Designing a nanobody against a four-helix bundle protein

The target is a four-helix bundle protein from Gemmatimonadota, possibly one domain of it: MPPTLTPDTLSDRLIDFGAAVCEAIRELPKGLVTNHLARQVIRSATSPAANYAEARSAESRRDFVHKMQVCLKELRETSLWLRFAARLGGPKAEVGALEAECQELIAVFVRSINTAKASGSQRRGATS

The starting nanobody, numbered sequentially along its chain, is: EVQLVESGGGLVQAGGSLRLSCVASGIPFYSFELAWYRQPPGNERDWVATIRFKRTDYADSVKGRFTVSRDNAKNTLYLQMNSLEPEDTATYYCWDRRTDIWGQGTLVTVSS

Co-folded model of the target and the binder:
């Protein structure tokens, strides 16, 4: 089995993802629209690693959830920009693989956020 | 549809080297994360090495002896195996994380 996903390996995975997106974006055709897209996606693709580093240093569960939600928002924005890149002349196979990785990362953050919220809510019991 | 085909296996003496290849065939294909697994006779599949973008990771049992690499232009994943031991005897498989596609495997036999 591959190594278990840990905070350190998730950080590396986010860094690898951001770097790969930045590399793929260099292959966009030059132009006003695609230059604007490149600037947007470079920011959104690199931001999750930085925000996750802050989440790892969170001082409360609420603070952790908030910072993780920022990561999730940036990943969803990156997914959108990758879809634009594919339609605007980006390398479709590479962009497609990065979109798939982006969706896996989104799922990781959704699960982590839900787990953190469930831990907080178990003291209050279930309402039927 | 993408297919993965391993090659390069064979019989080699302990201490020897082999280079395995895994070619992705079919439509143009880019894989963000690829891995090598191996299945020793009568045992379960064990993880060997992963390449994700430009990062490589190895199982402790092969670290320092095996090197994973790839050539994206050829859609080929490589495993360079050095200082082979009889315990490295197994069928070696490549795997693509995104598609969950496995190759058919290539047999490596290391004799003492």
């Amino acid at each position: 089995m591959p190594p278990t996903l840990t905070p350190d390996t998730l950080s590396d995975r986010l860094i690898d993802f951001g770097a790969a997106v930045c590399e793929a974006i260099r292959e966009l055709p030059k132009g006003l629209v695609t230059n604007h897209l490149a600037r947007q996606v470079i920011r959104s693709a690199t931001s999750p690693a930085a925000n996750y580093a802050e989440a790892r240093s969170a001082e409360s569960r609420r603070d952790f959830v908030h910072k993780m939600q920022v990561c999730l928002k940036e990943l969803r924005e990156t997914s959108l920009w990758l879809r634009f890149a594919a339609r605007l002349g980006g390398p479709k196979a590479e962009v497609g693989a990065l979109e798939a990785e982006c969706q896996e990362l989104i799922a990781v953050f959704v699960r982590s956020i839900n787990t953190a919220k469930a831990s907080g809510s178990q003291r209050r019991g279930a309402t039927s | 549809e993408v297919q993965l085909v391993e090659s390069g296996g064979g019989l080699v003496q302990a201490g020897g080297s082999l280079r395995l290849s895994c070619v992705a065939s079919g439509i143009p294909f880019y894989s963000f994360e690829l891995a090598w697994y191996r299945q020793p006779p009568g045992n379960e599949r064990d993880w060997v090495a992963t390449i994700r973008f430009k990062r490589t990771d190895y199982a402790d049992s092969v670290k320092g002896r095996f090197t994973v690499s790839r050539d994206n232009a050829k859609n080929t994943l490589y495993l360079q195996m050095n200082s082979l031991e009889p315990e490295d005897t197994a069928t070696y498989y490549c795997w693509d994380r995104r598609t969950d596609i496995w190759g058919q495997g290539t047999l490596v036999t290391v004799s003492s």

Every structure and outcome here is a computed prediction, not a laboratory measurement.

Trial 1. Predicted affinity for the Y30Q/F32W/R97W variant falls sharply. In the starting binder, CDR1 residue Y30 rests on target A93, E94 and A97, while F32 lies against target D16, F17, A20, L98 and E101. In CDR3, R97 forms a salt bridge with target E104, though it sits near the like-charged R13. The variant cannot be placed reliably, so its contacts are unknown. The starting binder remains the working design.

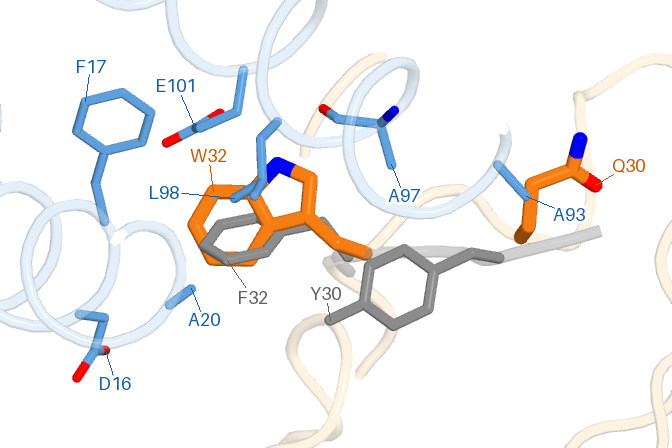
F32W and Y30Q near target F17, A20, A97 and L98, with old side chains in gray, new ones in orange and target residues in blue. Here and below, any dashes link polar atoms that lie close in one sampled model; the discussion ignores those that don't recur across predictions.

Trial 2. Versus the working design, F53Y/R97L is probably a much weaker binder. In CDR2, F53 covers target D16, A19, A20 and E23. Tyrosine adds a hydroxyl that may be hard to accommodate there, and leucine at 97 cannot pair with target E104. With no dependable pose, either could be responsible, and neither is kept.

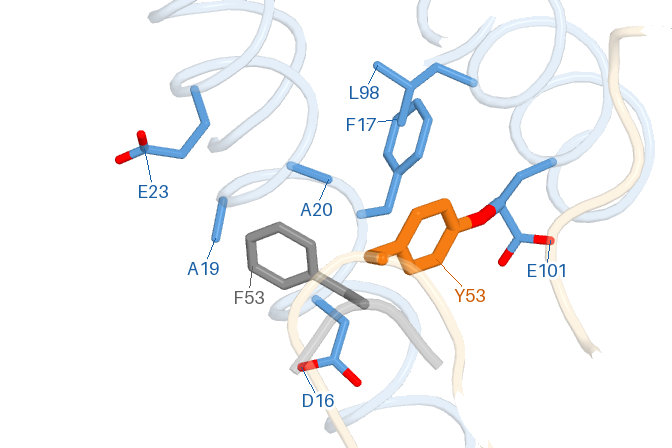
F53Y near target D16, A19, A20 and E23.

Trial 3. The binder bearing Y30R/F53V/R98L is predicted to engage the target far less tightly than the working design does. It replaces two contacting aromatic rings and also CDR3 residue R98, which leans on target A97 and A100. Lost packing is a plausible cause, but no convincing complex emerges to show it. All three mutations are dropped.

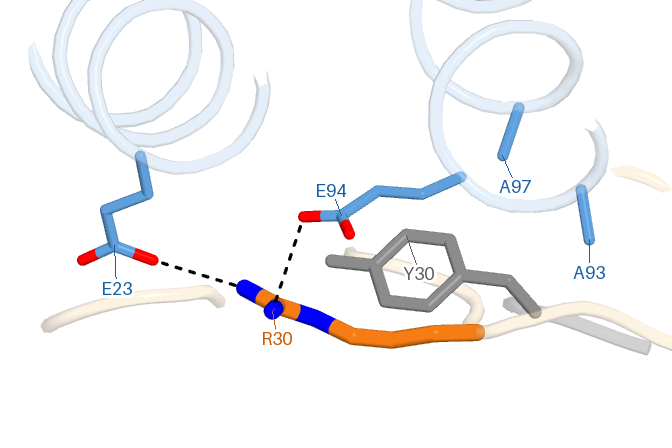
Y30R near target E23, A93, E94 and A97.

Trial 4. Predicted affinity for the Y30L variant goes up. Whereas tyrosine lay on target A93, E94 and A97, leucine only grazes A97, and the neighboring binder residue F29 now settles onto A93, G96 and A97. Alanine and glycine leave a flat patch of helix that suits a ring, so the gain may come from letting F29 reach it. Binder R55 gives up its salt bridge with target D12, and framework residue W47 loses touch with target P3. Y30L becomes the working design.

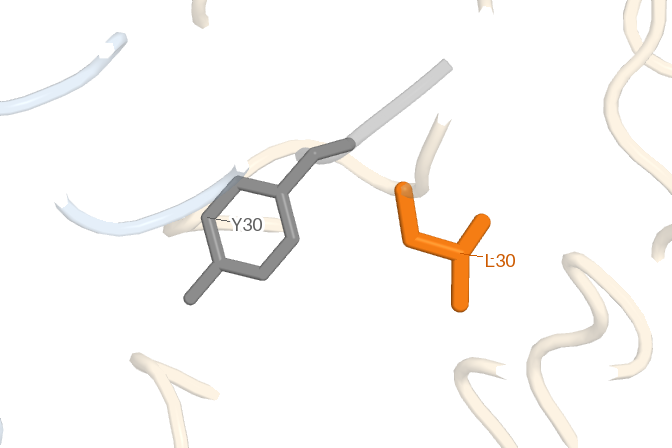
Y30L, with the old binder laid onto the new pose and no target residue close enough to be drawn.

Trial 5. Versus the working design, F29S/R55Q/R97K is probably a much weaker binder. Serine removes the ring lying along target A93, G96, A97 and A100. Glutamine removes the charge with which CDR2 residue R55 now pairs with target D16, and lysine shortens R97, now paired with target E101. Any of these could matter, and the variant's position is too uncertain to say which. It is set aside.

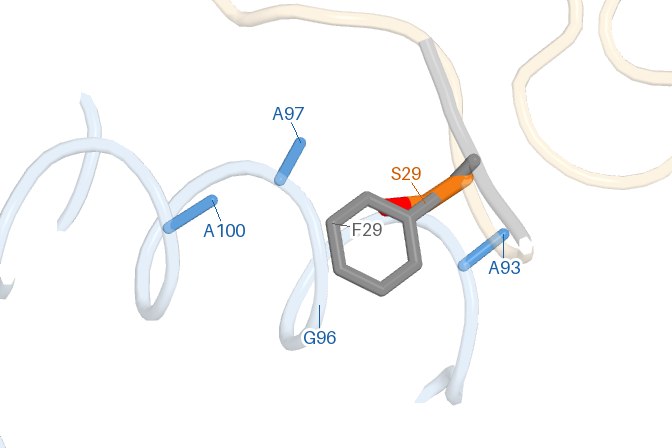
F29S near target A93, G96, A97 and A100.

Trial 6. The binder bearing R55W/R97G/R98K is expected to engage the target far less tightly than the working design does. Binder R55 and R97 had formed salt bridges with target D16 and E101, and R98 had rested on A100 and E104. No trustworthy pose is found, but losing two positive charges opposite an acidic surface is a reasonable explanation. The working design stays as it is.

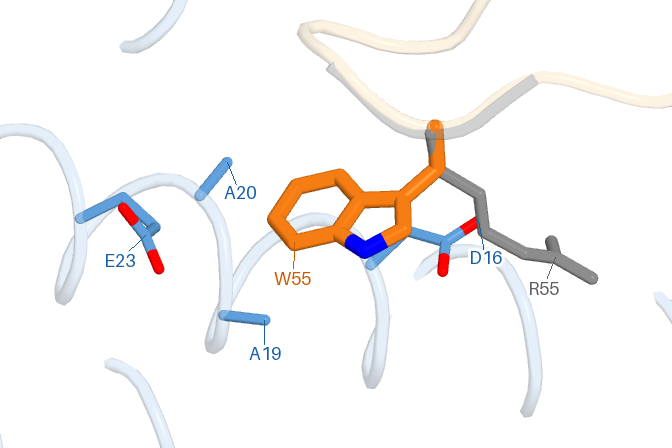
R55W near target D16, A19, A20 and E23.

Trial 7. Predicted affinity for the F32P/F53L/R98S variant rises. The binder shifts on the target, with P32 lying on A100 and E101 instead of occupying the phenylalanine's site by F17, A20 and L98. Binder residue 53, which by now touched target A20, E94 and L98, sits as leucine on L98 and E101. S98 trades arginine's packing for a hydrogen bond to target E104.

Elsewhere, binder W47 and D57 meet target P3, framework residue N72 reaches target A93, and CDR2 residue R52 loses its salt bridge with target D16. Smaller side chains may permit a better overall fit, though no single mutation can take the credit. All three enter the working design.

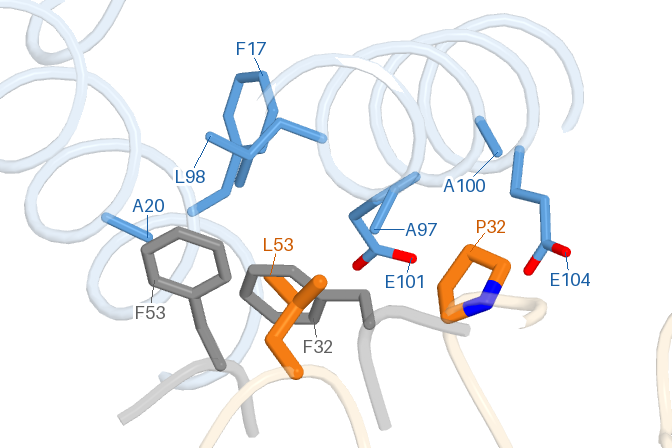
F32P and F53L near target L98, A100, E101 and E104.

Trial 8. Versus the working design, F29Y/D57N is probably the stronger binder. Binder residue 29 still lies on target G96 and A97, and CDR2 residue 57 still touches target P3, so the contacts do not explain the gain. Removing a negative charge might help against an acidic target, but that effect cannot be separated from the new hydroxyl. Both mutations are carried forward.

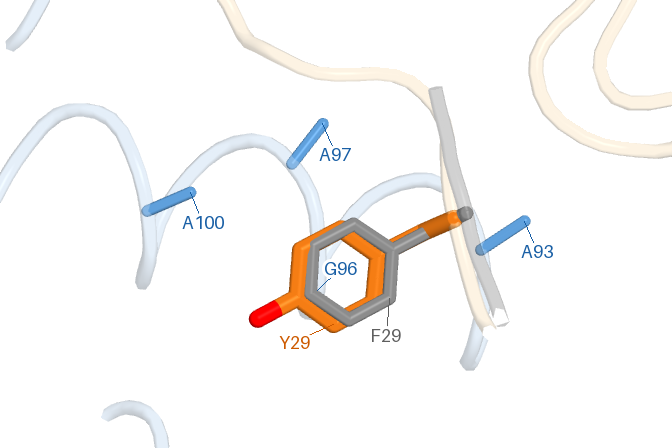
F29Y near target A93, G96, A97 and A100.

Trial 9. The binder bearing L53S is predicted to engage the target far less tightly than the working design does. Leucine nestles against target L98 and E101, whereas serine only brushes A20. A small polar side chain presumably leaves this partly hydrophobic site unfilled. Because the mutation is made alone, it is good evidence that position 53 matters, and L53 stays.

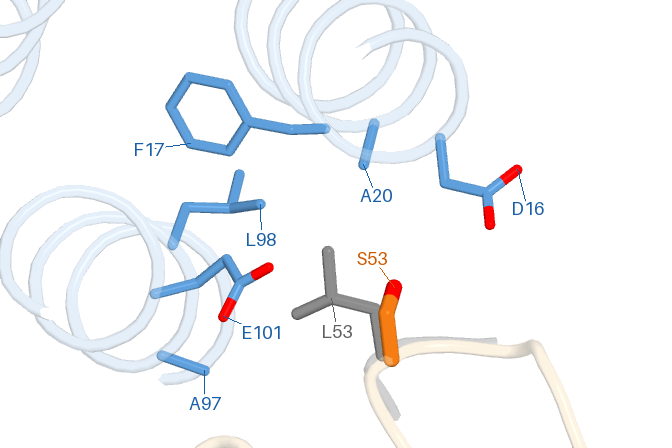
L53S near target A20, L98 and E101.

Trial 10. Predicted affinity for the Y29F/K54R/N57D variant goes down. F29 adds target A93 to its contacts with G96 and A97, and D57 still touches P3. In CDR2, R54 keeps lysine's salt bridge to target E23 and adds another to E94. These extra contacts do not account for a loss. Two of the mutations undo trial 8, which fits a preference for the Y29/N57 pair, although K54R clouds the comparison. The working design is unchanged.

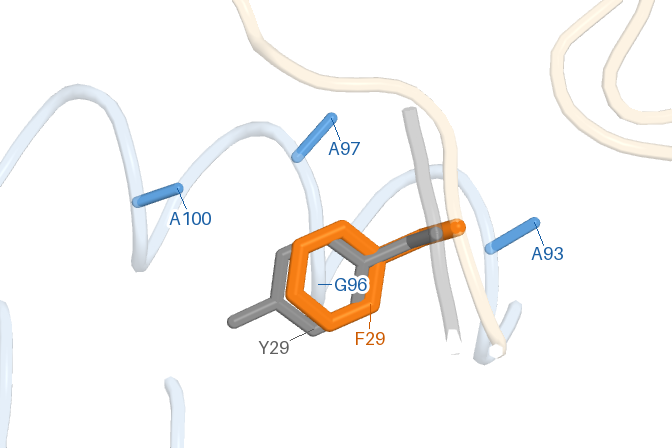
Y29F near target A93, G96, A97 and A100.

Trial 11. Versus the working design, L30Y/P32F/R97H is probably a much weaker binder. Binder L30 only skims target A97, P32 fits against A100, E101 and E104, and R97 no longer has a consistent partner. Restoring the two original CDR1 rings may be incompatible with the shifted pose, but histidine could also contribute, and the variant has no reliable placement. None of the three is adopted.

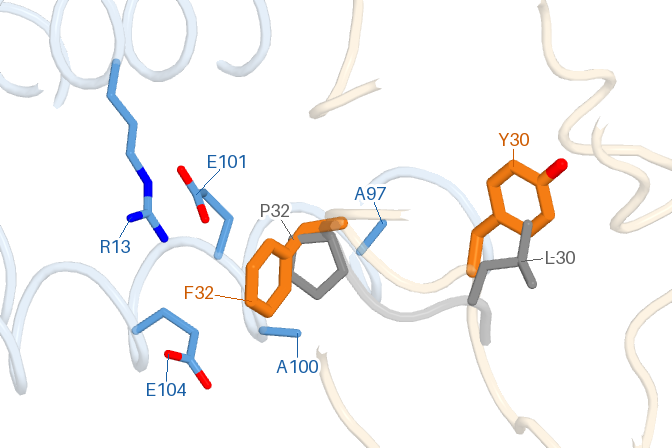
P32F and L30Y near target A97, A100, E101 and E104.

Trial 12. The binder bearing P32Q is expected to engage the target far less tightly than the working design does. Proline's contacts with target A100, E101 and E104 give way to a complex that cannot be modelled with confidence. Proline is compact and restricts the backbone, so it may both fit closely against the helix and hold CDR1 in shape. Neither glutamine nor the phenylalanine of trial 11 offers that combination. P32 is retained.

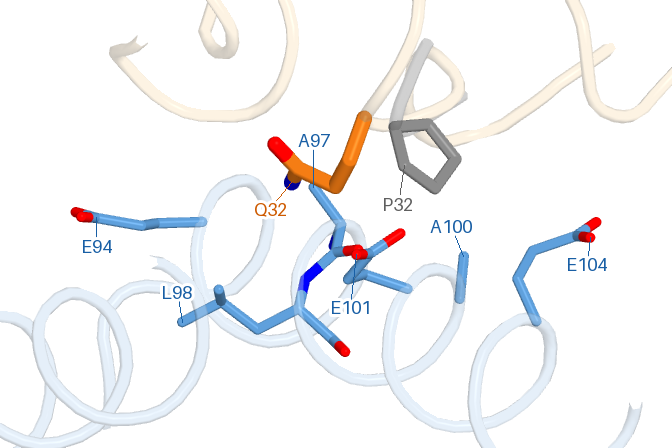
P32Q near target A97, A100, E101 and E104.

Trial 13. Predicted affinity for the Y29D/L30E/R52A variant drops steeply. The binder loses its ring on target G96 and A97, gains two acidic residues in CDR1, and loses R52, which now bridges to target E101 and E104. No credible pose results. Poorer packing and charge repulsion are both plausible causes, and the variant is discarded.

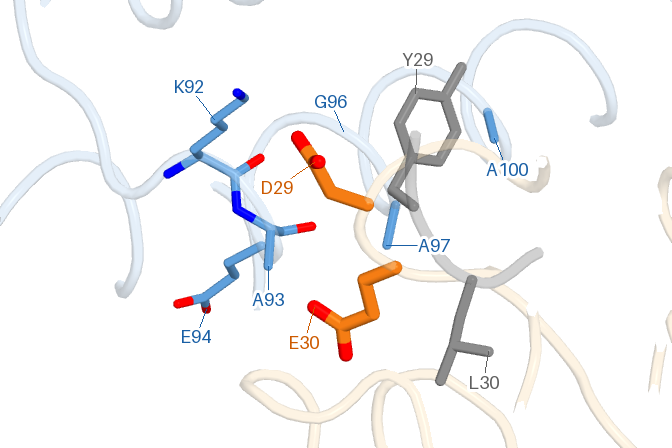
Y29D and L30E near target A93, E94, G96 and A97.

Trial 14. Versus the working design, R52T is probably a much weaker binder. Arginine lies against target R13 and E101 and forms salt bridges with E101 and E104, while threonine makes no lasting contact. Binder W47 and T50 also lose target P3, and L53 loses target L98. Binder R97 picks up E101 and K54 touches D16, apparently without making up the difference. Arginine's reach and charge seem to anchor the interface despite the nearby positive R13, so R52 stays.

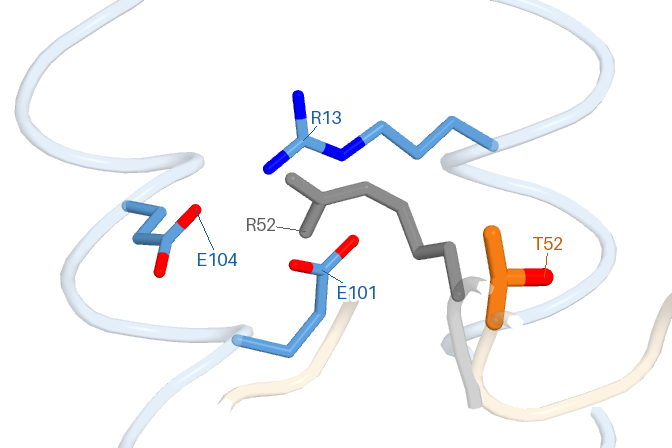
R52T near target R13, E101 and E104.

Trial 15. The binder bearing K54L is predicted to engage the target less tightly than the working design does. Lysine forms a salt bridge with target E23, and leucine finds no stable partner. The lost charge pair probably explains the decline, which is milder than that for R52T. K54 is kept.

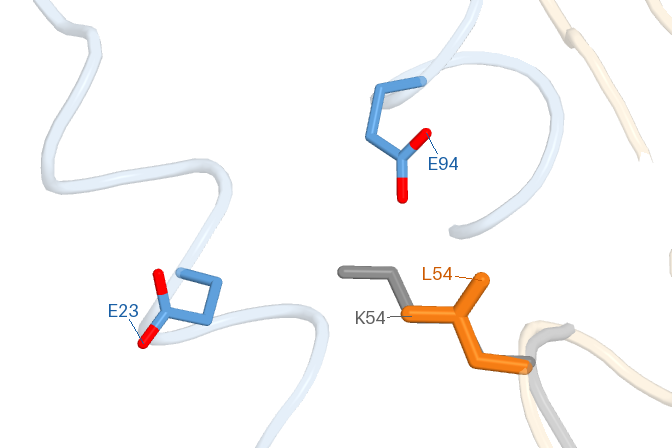
K54L near target E23 and E94.

Trial 16. Predicted affinity for the S98D variant goes down. Serine's hydrogen bond to target E104 is replaced by a carboxylate close to that same acidic residue. Repulsion in place of a favorable polar contact is the likely cause, and S98 remains.

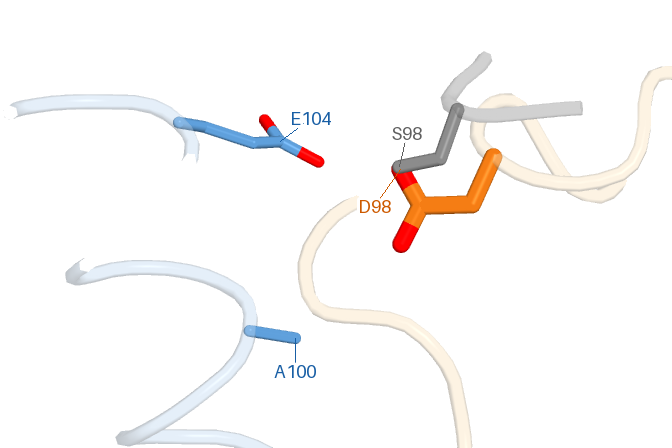
S98D near target A100 and E104.

The best design overall is the one from trial 8, carrying F29Y/Y30L/F32P/F53L/D57N/R98S. It is predicted to bind far better than the starting nanobody, with moderate confidence in the modelled interface.

Its sequence is: EVQLVESGGGLVQAGGSLRLSCVASGIPYLSPELAWYRQPPGNERDWVATIRLKRTNYADSVKGRFTVSRDNAKNTLYLQMNSLEPEDTATYYCWDRSTDIWGQGTLVTVSS

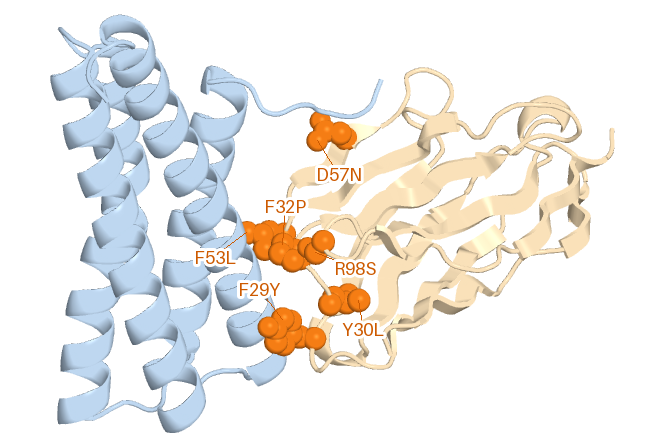
The whole final complex, with the target in pale blue, the binder in pale orange and side chains that differ from the start as orange spheres.

The predictions favor a binder that combines close packing on the target's helices with positive charges facing their acidic residues. Single mutations give the clearest support to three binder positions: a long, positive arginine at 52 for target E101 and E104, a hydrophobic leucine at 53 for target L98, and a compact proline at 32 against target A100, E101 and E104. Lysine at 54 adds a useful salt bridge to target E23, and serine is preferred to aspartate at 98, beside E104. Leucine is favored over tyrosine at 30, apparently because it lets an aromatic ring at 29 lie on target G96 and A97.

Other contacts appear in the model but are not tested individually. Binder R55 pairs with target D16, N72 hydrogen-bonds to target E94, and W47, T50 and N57 meet the target's N-terminal loop around P3. The predictions argue against putting an acidic side chain next to target E104, removing the positive charge at binder 52 or 54, shrinking 53 to a small polar residue, or replacing proline at 32 with a longer, flexible one.